# Side-chain edits in a minibinder against a DUF2017 family protein

A tryptophan on one of the target's helices stood out at this site, with the binder's first helix lying against its ring. The target was a DUF2017 family protein, and the binder a 64-residue miniprotein with three helices. All structures and binding effects here were inferred by computation, and none was measured.

Target sequence: MASVLKRRGRIQVRLDEPERTAILDILERLRAHLSRALATTPRAYEDDTKQAEYDRWVRPEIERGYEADLDVIRDALRSGDELLVLTEVQVFAWLRAFNQLRLAAGSLLGITEDGWETAATDELRAQPEFGMLMALGWLQEELVAALES

Starting binder: MKGESKEDKERMVELLEDMIENADKVYYKTTVGKKKVFYTDSTWEILVSQLVKFLKNLIKRVKA

Folding the sequences together gives this model.
């Protein structure tokens, strides 16, 4: 059973082997979509000149950053350890990656409005990406709660 | 690329400083866009602060 705790100032994530495997599968399925989604991300600026500068200088660094964040998670999950003791830097990498992966899942599901969790149809809830979105969201919020504890 | 001109680096730093000053707006436009996912206020604050930290580190790399 997955759990997130803060003990002696350190954040500990417990994931059994099936849970680690499931999260790795989620990462790989959503990573492919995330790469495509980043090519079509919304504009940061309405000004075409500033947007071109953002696309030239900032977007590549953001893309490299999410790949590095995914590697942090993969390394932890592939360690074979059930109990993962994360540094604060590692927790932030997980939070950033989960946010991007959740946006990818939301994109695949066609989610465009707040309240989607309550309004979701049975058809939407049956899609694998819905379960992925919910699982990553739960982990993300548990990590945030632990950082604040 | 290390081949960027001095003028290119200065414009890049100016852009990055503008993004830091407007981090909430920039984060919303670049990560949420037309798609909405569940956030708590704490999660939002953390993610915006991580963007700011990323941008500050990028400025340091450009100036080095």
């Amino acid at each position: 059973m997955a759990s997130v705790l803060k003990r002696r100032g350190r954040i500990q994530v417990r994931l059994d082997e099936p849970e680690r495997t499931a999260i790795l599968d989620i990462l790989e399925r959503l990573r492919a979509h995330l790469s495509r989604a980043l090519a079509t991300t919304p504009r940061a600026y309405e000004d075409d000149t500033k947007q071109a500068e953002y696309d030239r200088w900032v977007r590549p660094e953001i893309e490299r950053g999410y790949e590095a964040d995914l590697d942090v998670i993969r390394d932890a999950l592939r360690s074979g350890d059930e109990l993962l003791v994360l540094t604060e830097v590692q927790v932030f990498a997980w939070l950033r990656a989960f946010n991007q992966l959740r946006l990818a899942a939301g994109s695949l599901l066609g989610i465009t409005e707040d309240g989607w969790e309550t309004a979701a149809t049975d058809e939407l809830r049956a899609q694998p990406e819905f379960g992925m979105l919910m699982a990553l969201g739960w982990l993300q919020e548990e990590l945030v709660a632990a950082l604040e504890s | 690329m290390k081949g960027e001109s001095k003028e290119d680096k200065e414009r890049m730093v100016e852009l990055l400083e503008d993004m830091i000053e407007n981090a909430d707006k920039v984060y919303y436009k670049t990560t949420v866009g037309k798609k909405k996912v569940f956030y708590t206020d704490s999660t939002w604050e953390i993610l915006v602060s991580q963007l700011v930290k990323f941008l500050k580190n990028l400025i340091k790399r450009v100036k080095a």

Each trial edited the template, meaning the best binder up to that point, and was judged against it. Edited positions always belong to the binder.

## Trial 1: Leu4

Leucine in place of Glu4 likely left complex formation unaffected. Both side chains only grazed the target's Trp57 from the binder's N-terminal loop, so leucine probably had little surface to bury. The edit was not kept.

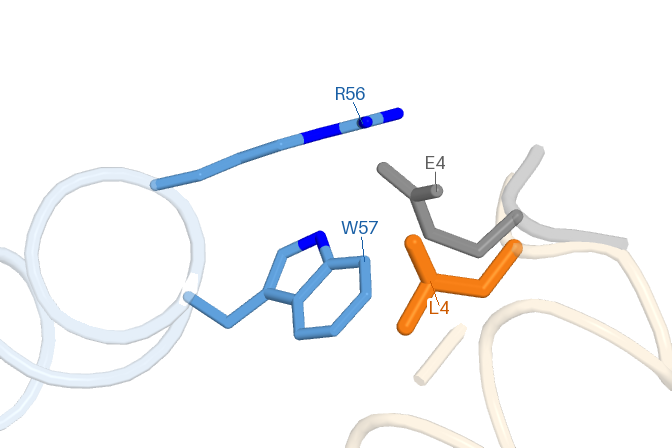
Leucine in place of Glu4 near the target's Arg56 and Trp57, with the old side chain gray, the new one orange and target residues blue. Each close-up shows one of several predicted models, with close polar atoms joined by dashes; a bond that most other predictions lack is treated as absent in the text.

## Trial 2: Leu11, Tyr36, Thr47 and Trp50

Leucine in place of Arg11, tyrosine in place of Lys36, threonine in place of Leu47 and tryptophan in place of Gln50 drew a computed call of worse.

In the template, Arg11 formed a salt bridge with the target's Glu53, and Lys36 rested on its Asp114. Leu47 and Gln50 together covered target residues Phe92, Arg96 and Asn99. The variant could not be placed reliably on the target, so what became of those contacts was unknown, and the template stayed.

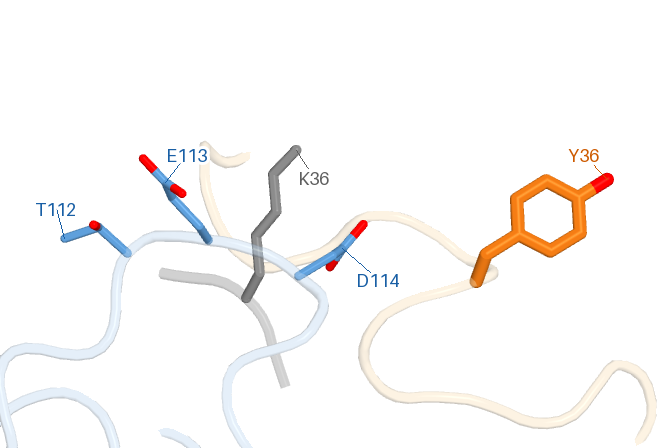
Tyrosine in place of Lys36 near the target's Thr112, Glu113 and Asp114, with the variant laid onto the template's pose.

## Trial 3: Gly32 and Tyr35

With glycine in place of Val32 and tyrosine in place of Lys35, predicted affinity improved. Lys35, in the second helix, had no lasting contact, whereas tyrosine lay against the target's Leu103, Gly106 and Ile111, a nonpolar patch suited to a ring. Binder residues Val37 and Phe38 also reached the target's Glu117 and Met134, respectively.

Position 32 had no steady partner before or after, though glycine may have let its loop bend more easily. Neither edit was tested alone, and both entered the template.

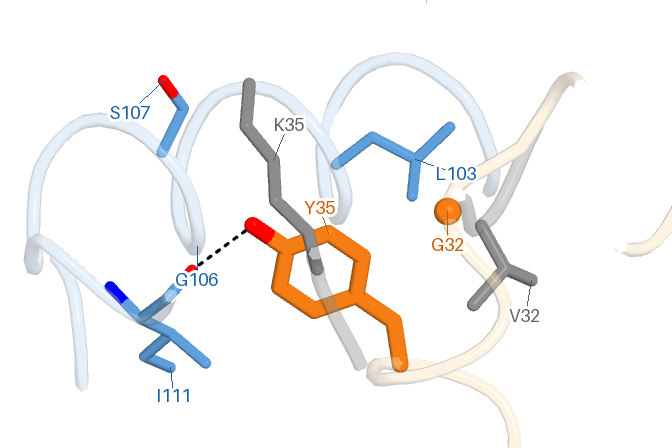
Tyrosine in place of Lys35 and glycine in place of Val32, with the target's Leu103, Gly106 and Ile111 and the old binder laid onto the new pose.

## Trial 4: Asp29 and Gln61

Aspartate in place of Lys29, together with glutamine in place of Arg61, likely disfavored complex formation. Lys29 had packed against the target's Ala44, while aspartate only skimmed that loop. Glutamine gave up the salt bridge from binder Arg61 to target Glu61. Both edits removed positive charge near acidic target residues, a plausible cost that could not be divided between them. Neither was kept.

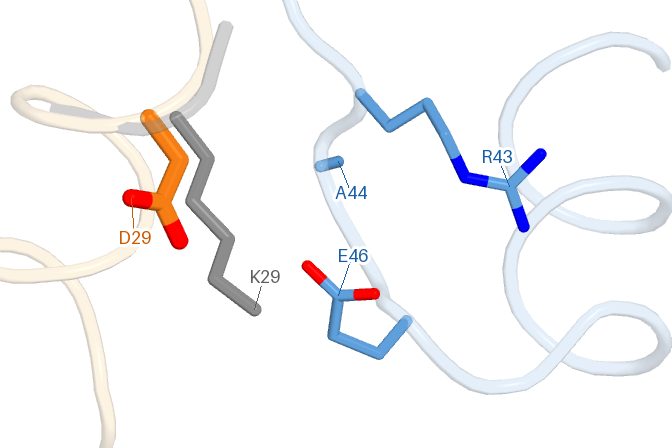
Aspartate in place of Lys29 beside the target's Arg43, Ala44 and Glu46.

## Trial 5: Ile30

For isoleucine in place of Thr30, the computed call was far better. Both residues sat on the target's Ala44, late in the binder's first helix. Isoleucine keeps threonine's β-branch but trades the hydroxyl for more hydrocarbon, which probably suited alanine's methyl group.

The surroundings shifted too. The binder's Thr31 and Lys34 settled on target Leu103, binder Tyr35 left it, and Lys34 let go of the target's Ile111 and Thr112. Some of the gain may have come from this repacking. Ile30 joined the template.

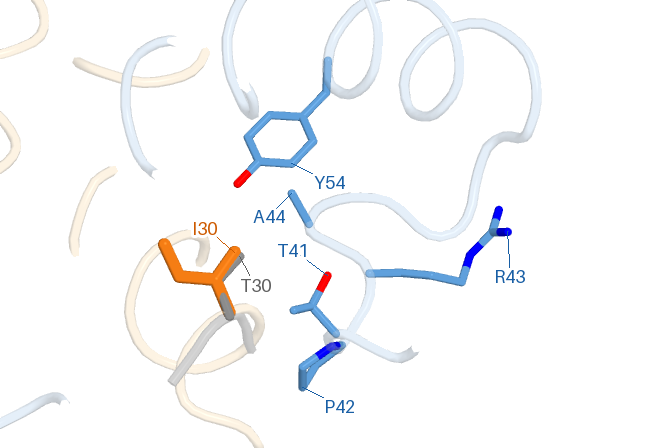
Isoleucine in place of Thr30, with the target's Pro42, Arg43, Ala44 and Tyr54.

## Trial 6: Ile26

Isoleucine in place of Val26 left predicted affinity essentially unaltered. The extra carbon turned a glancing approach to the target's Ala44 and Tyr45 into packing, and binder Glu4 gained a salt bridge with target Arg56. The added contacts brought no clear benefit, so the template kept valine.

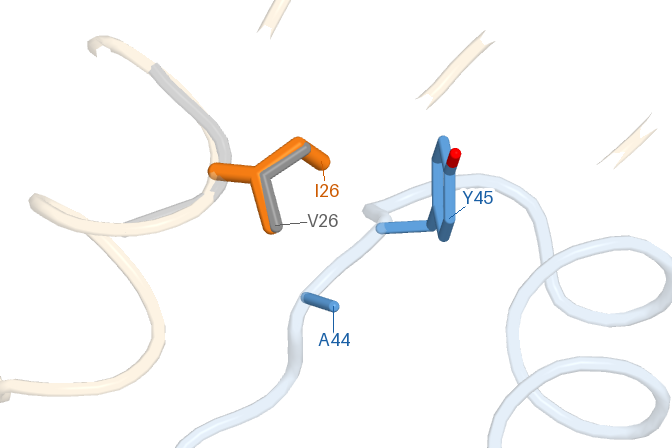
Isoleucine in place of Val26 beside the target's Ala44 and Tyr45.

## Trial 7: Phe12, Asn29, Val31 and Ser40

Phenylalanine in place of Met12, asparagine in place of Lys29, valine in place of Thr31 and serine in place of Thr40 likely disfavored complex formation strongly.

Phe12 and Val31 retained their target partners, Trp57 and Leu103. Asn29 exchanged the salt bridge that lysine made with target Glu46 in this template for a hydrogen bond to the target backbone at Ala44. Ser40 still hydrogen-bonded to the target's Glu141 but, lacking threonine's methyl, no longer packed against it. Either loss could have contributed, and all four edits were dropped.

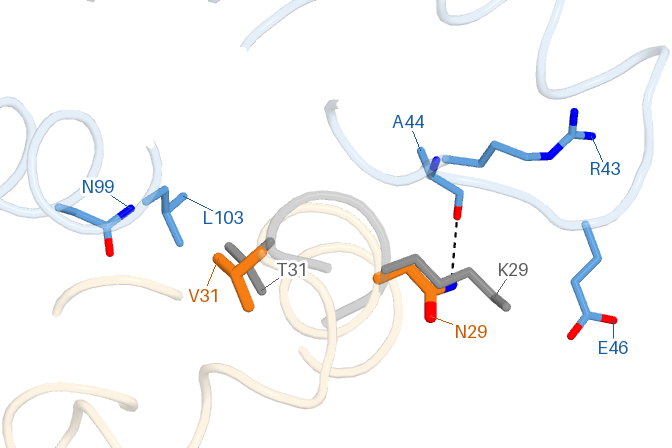
Asparagine in place of Lys29 and valine in place of Thr31, with the target's Ala44, Glu46 and Leu103.

## Trial 8: Leu4, Phe12, Ile26 and Phe27

Leucine in place of Glu4, phenylalanine in place of Met12, isoleucine in place of Val26 and phenylalanine in place of Tyr27 drew a computed call of no real difference.

Positions 4 and 12 stayed on the target's Trp57, and Ile26 again reached its Ala44 and Tyr45. Without a hydroxyl, Phe27 lost the hydrogen bond to target Asn99, while binder Asp8 lost its salt bridge to target Arg56. Gains and losses may have cancelled. The template stood, and Phe12 now looked an unlikely sole cause of the drop in trial 7.

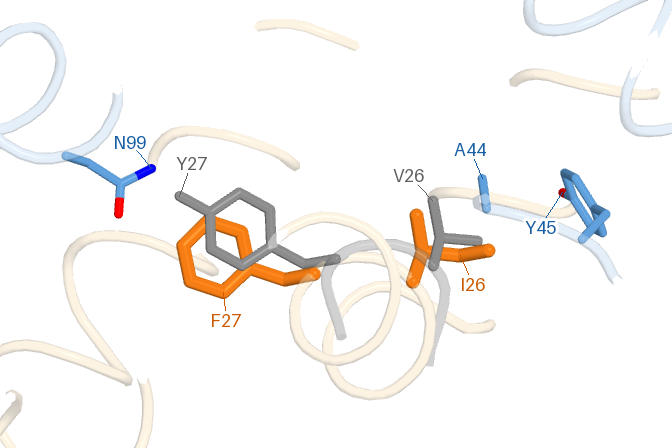
Isoleucine in place of Val26 and phenylalanine in place of Tyr27, with the target's Ala44, Tyr45 and Asn99.

## Trial 9: Met15

With methionine in place of Leu15, predicted affinity was compromised. Leucine sat among the target's Tyr45, Glu53 and Tyr54. Methionine touched these and target Lys50 as well, but the binder's neighboring Met19 lost its hold on Tyr45. The longer, more flexible chain probably fitted less neatly, and leucine stayed.

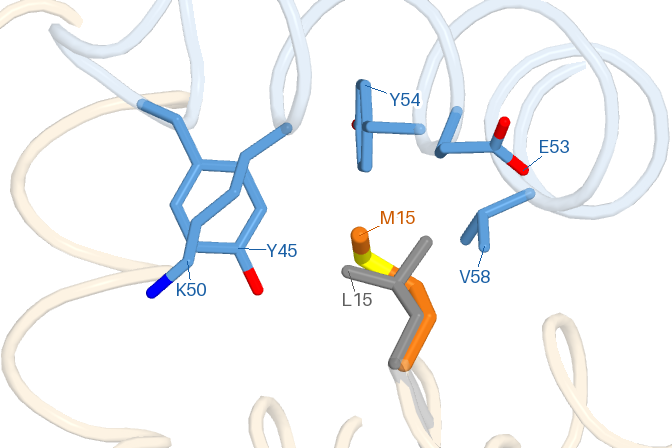
Methionine in place of Leu15 among the target's Tyr45, Lys50, Glu53 and Tyr54.

## Trial 10: Arg12, Val39, Glu43 and Glu50

Arginine in place of Met12, valine in place of Tyr39 and glutamate in place of both Thr43 and Gln50 likely disfavored complex formation.

Arg12 still lay on the target's Trp57, but Val39 could not replace tyrosine's hydrogen bond to target Asn99. Glu43 put a negative charge beside target Glu141, where threonine had made a hydrogen bond, and binder Thr40 lost that partner too. These changes may have outweighed a new salt bridge from Glu50 to target Arg96. None of the edits was carried forward.

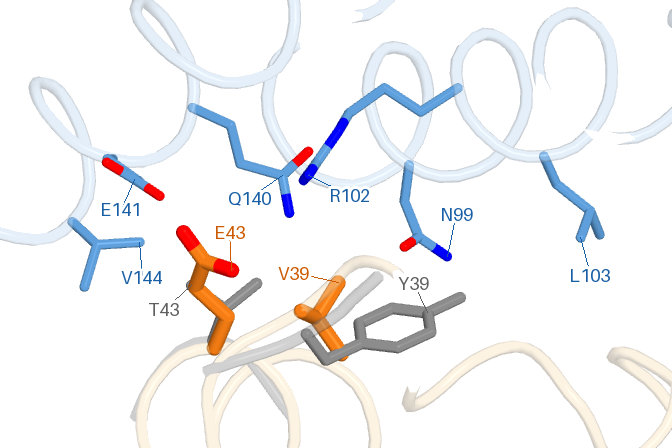
Glutamate in place of Thr43 and valine in place of Tyr39, with the target's Asn99, Gln140 and Glu141.

## Trial 11: Asn29

For asparagine in place of Lys29 on its own, the computed call was worse. Packing on the target's Ala44 survived, and a hydrogen bond to its backbone again replaced the salt bridge with target Glu46. In this template the charge pair was apparently worth more, so lysine remained.

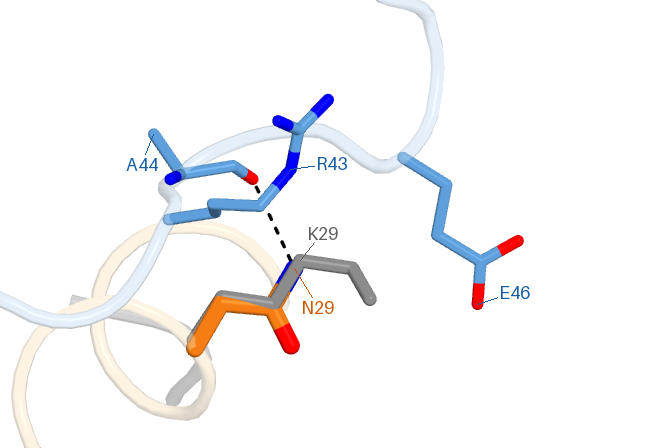
Asparagine in place of Lys29 beside the target's Arg43, Ala44 and Glu46.

## Trial 12: Ser50

Serine in place of Gln50 compromised predicted affinity. From the third helix, glutamine both hydrogen-bonded to the target's Arg96 and leaned on its Phe92. Serine held on to the arginine but fell short of the ring, suggesting that length mattered along with polarity. Glutamine was retained.

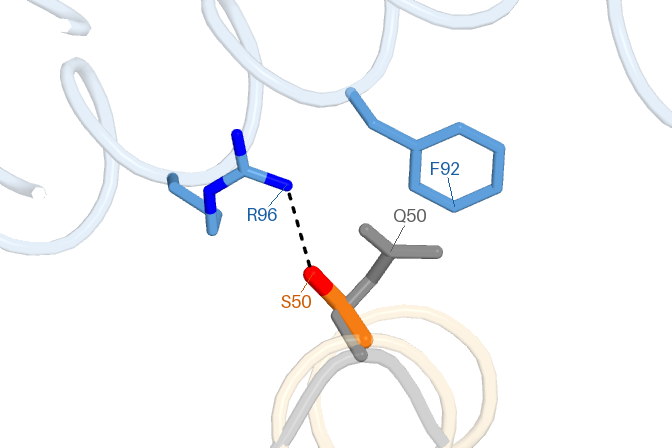
Serine in place of Gln50 near the target's Phe92 and Arg96.

## Trial 13: Leu30

Leucine in place of Ile30 likely disfavored complex formation. Both isomers packed against the target's Ala44, so the contacts did not explain the difference. Taken with trial 5, the result suggested that this position preferred a side chain both nonpolar and β-branched. The template kept isoleucine.

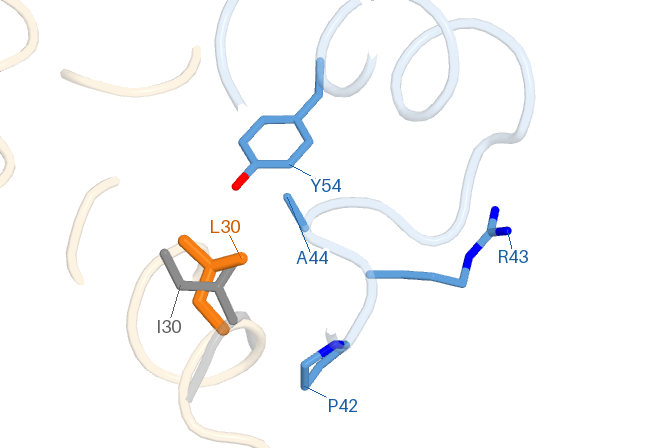
Leucine in place of Ile30, with the target's Pro42, Arg43, Ala44 and Tyr54.

## Trial 14: Leu1, Trp29, His43 and His54

Leucine in place of Met1, tryptophan in place of Lys29 and histidine in place of both Thr43 and Phe54 drew a computed call of far worse.

Position 1 remained at the fringe. Trp29 touched the target's Ala44 and Glu46 but could form no salt bridge. His43 lost the hydrogen bond to target Glu141, as did the binder's Thr40, and the smaller, more polar His54 scarcely reached the target's Glu61 and Ile62, which phenylalanine had covered. With losses in three regions, no single edit could be blamed, and the set was discarded.

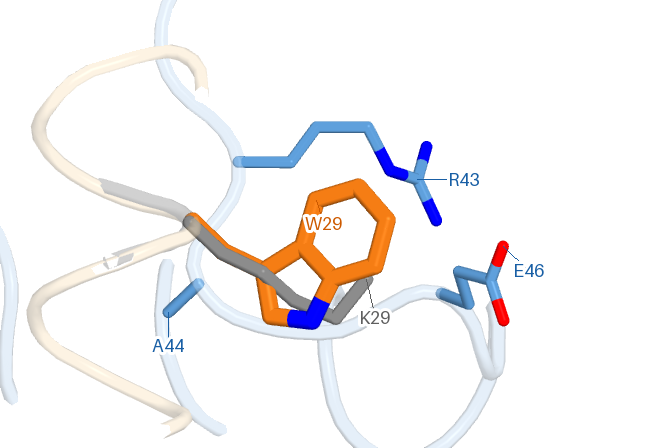
Tryptophan in place of Lys29 beside the target's Arg43, Ala44 and Glu46.

## Trial 15: Val15, Trp29, Gln38 and Lys40

With valine in place of Leu15, tryptophan in place of Lys29, glutamine in place of Phe38 and lysine in place of Thr40, predicted affinity was severely compromised.

Phe38 had filled a pocket lined by the target's Leu103, Gly106, Ile111, Trp116 and Leu133. Glutamine kept the backbone hydrogen bond to target Arg102 but vacated the pocket. Val15 no longer reached the target's Tyr45 and Tyr54, Trp29 again lacked the salt bridge, and Lys40 made no hydrogen bond to target Glu141 despite its opposite charge. Lost nonpolar burial was a plausible cause, though it was not isolated. The template was unchanged.

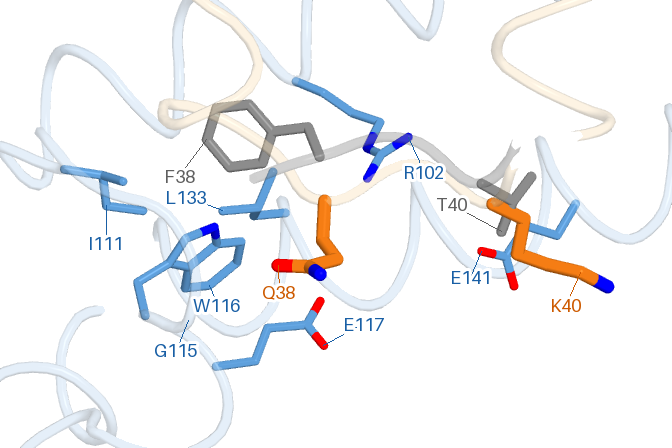
Glutamine in place of Phe38 and lysine in place of Thr40, with the target's Arg102, Ile111, Trp116, Leu133 and Glu141.

## Trial 16: Ile26, Phe27, Asn29 and Lys35

Isoleucine in place of Val26, phenylalanine in place of Tyr27, asparagine in place of Lys29 and lysine in place of Tyr35 likely favored complex formation.

Ile26 packed against the target's Ala44 and Tyr45, Phe27 gave up the bond to target Asn99, and Asn29 traded the salt bridge for its hydrogen bond to the target backbone. Tyr35 had no stable contact in this template, nor did the restored lysine. The binder's Lys34 and Gln50 gained packing on target Thr112 and Arg96, respectively.

Tried alone, Ile26 had been neutral and Asn29 unfavorable, so the edits may have depended on one another in a way the contacts did not reveal. All four were kept.

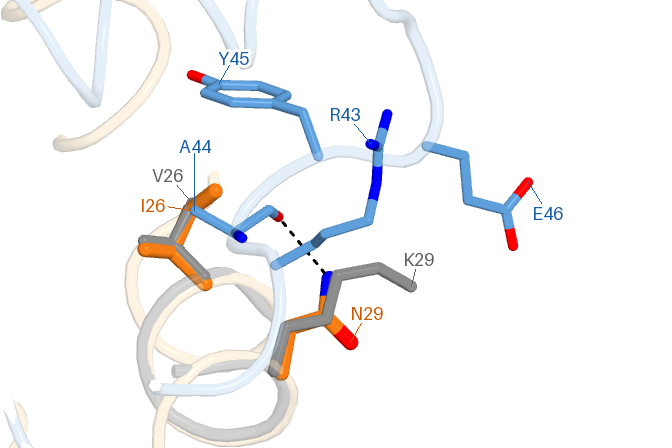
Asparagine in place of Lys29 and isoleucine in place of Val26, with the target's Ala44, Tyr45 and Glu46.

## The resulting design

The trial 16 variant was the best overall, predicted to bind far better than the starting binder. It differed from the start by Ile26, Phe27, Asn29, Ile30 and Gly32.

Final binder: MKGESKEDKERMVELLEDMIENADKIFYNITGGKKKVFYTDSTWEILVSQLVKFLKNLIKRVKA

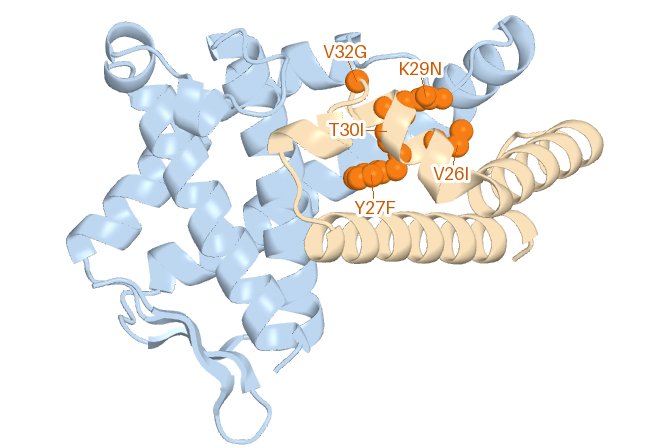
The whole final complex, with the target pale blue, the binder pale orange and side chains that differ from the start as orange spheres.

## What this target wants from a binder

The predictions most clearly favored isoleucine at binder position 30, against the target's Ala44, over both threonine and leucine. Single edits also supported leucine at 15, against the target's Tyr45 and Tyr54, and glutamine at 50, long enough to span its Phe92 and Arg96.

Grouped edits gave less certain support to phenylalanine at 38 in the nonpolar pocket, phenylalanine at 54 over target Ile62, threonines at 40 and 43 around target Glu141, tyrosine at 39 for target Asn99 and arginine at 61 opposite target Glu61. Binder positions 4 and 12, by the target's Trp57, appeared more tolerant. Position 29 depended on context: lysine beat asparagine in a direct comparison, yet the best design carried asparagine alongside Ile26 and Phe27.

The predictions argued against placing acidic side chains beside the target's Glu46 or Glu141, shortening well-packed side chains and swapping packed phenylalanines for polar residues.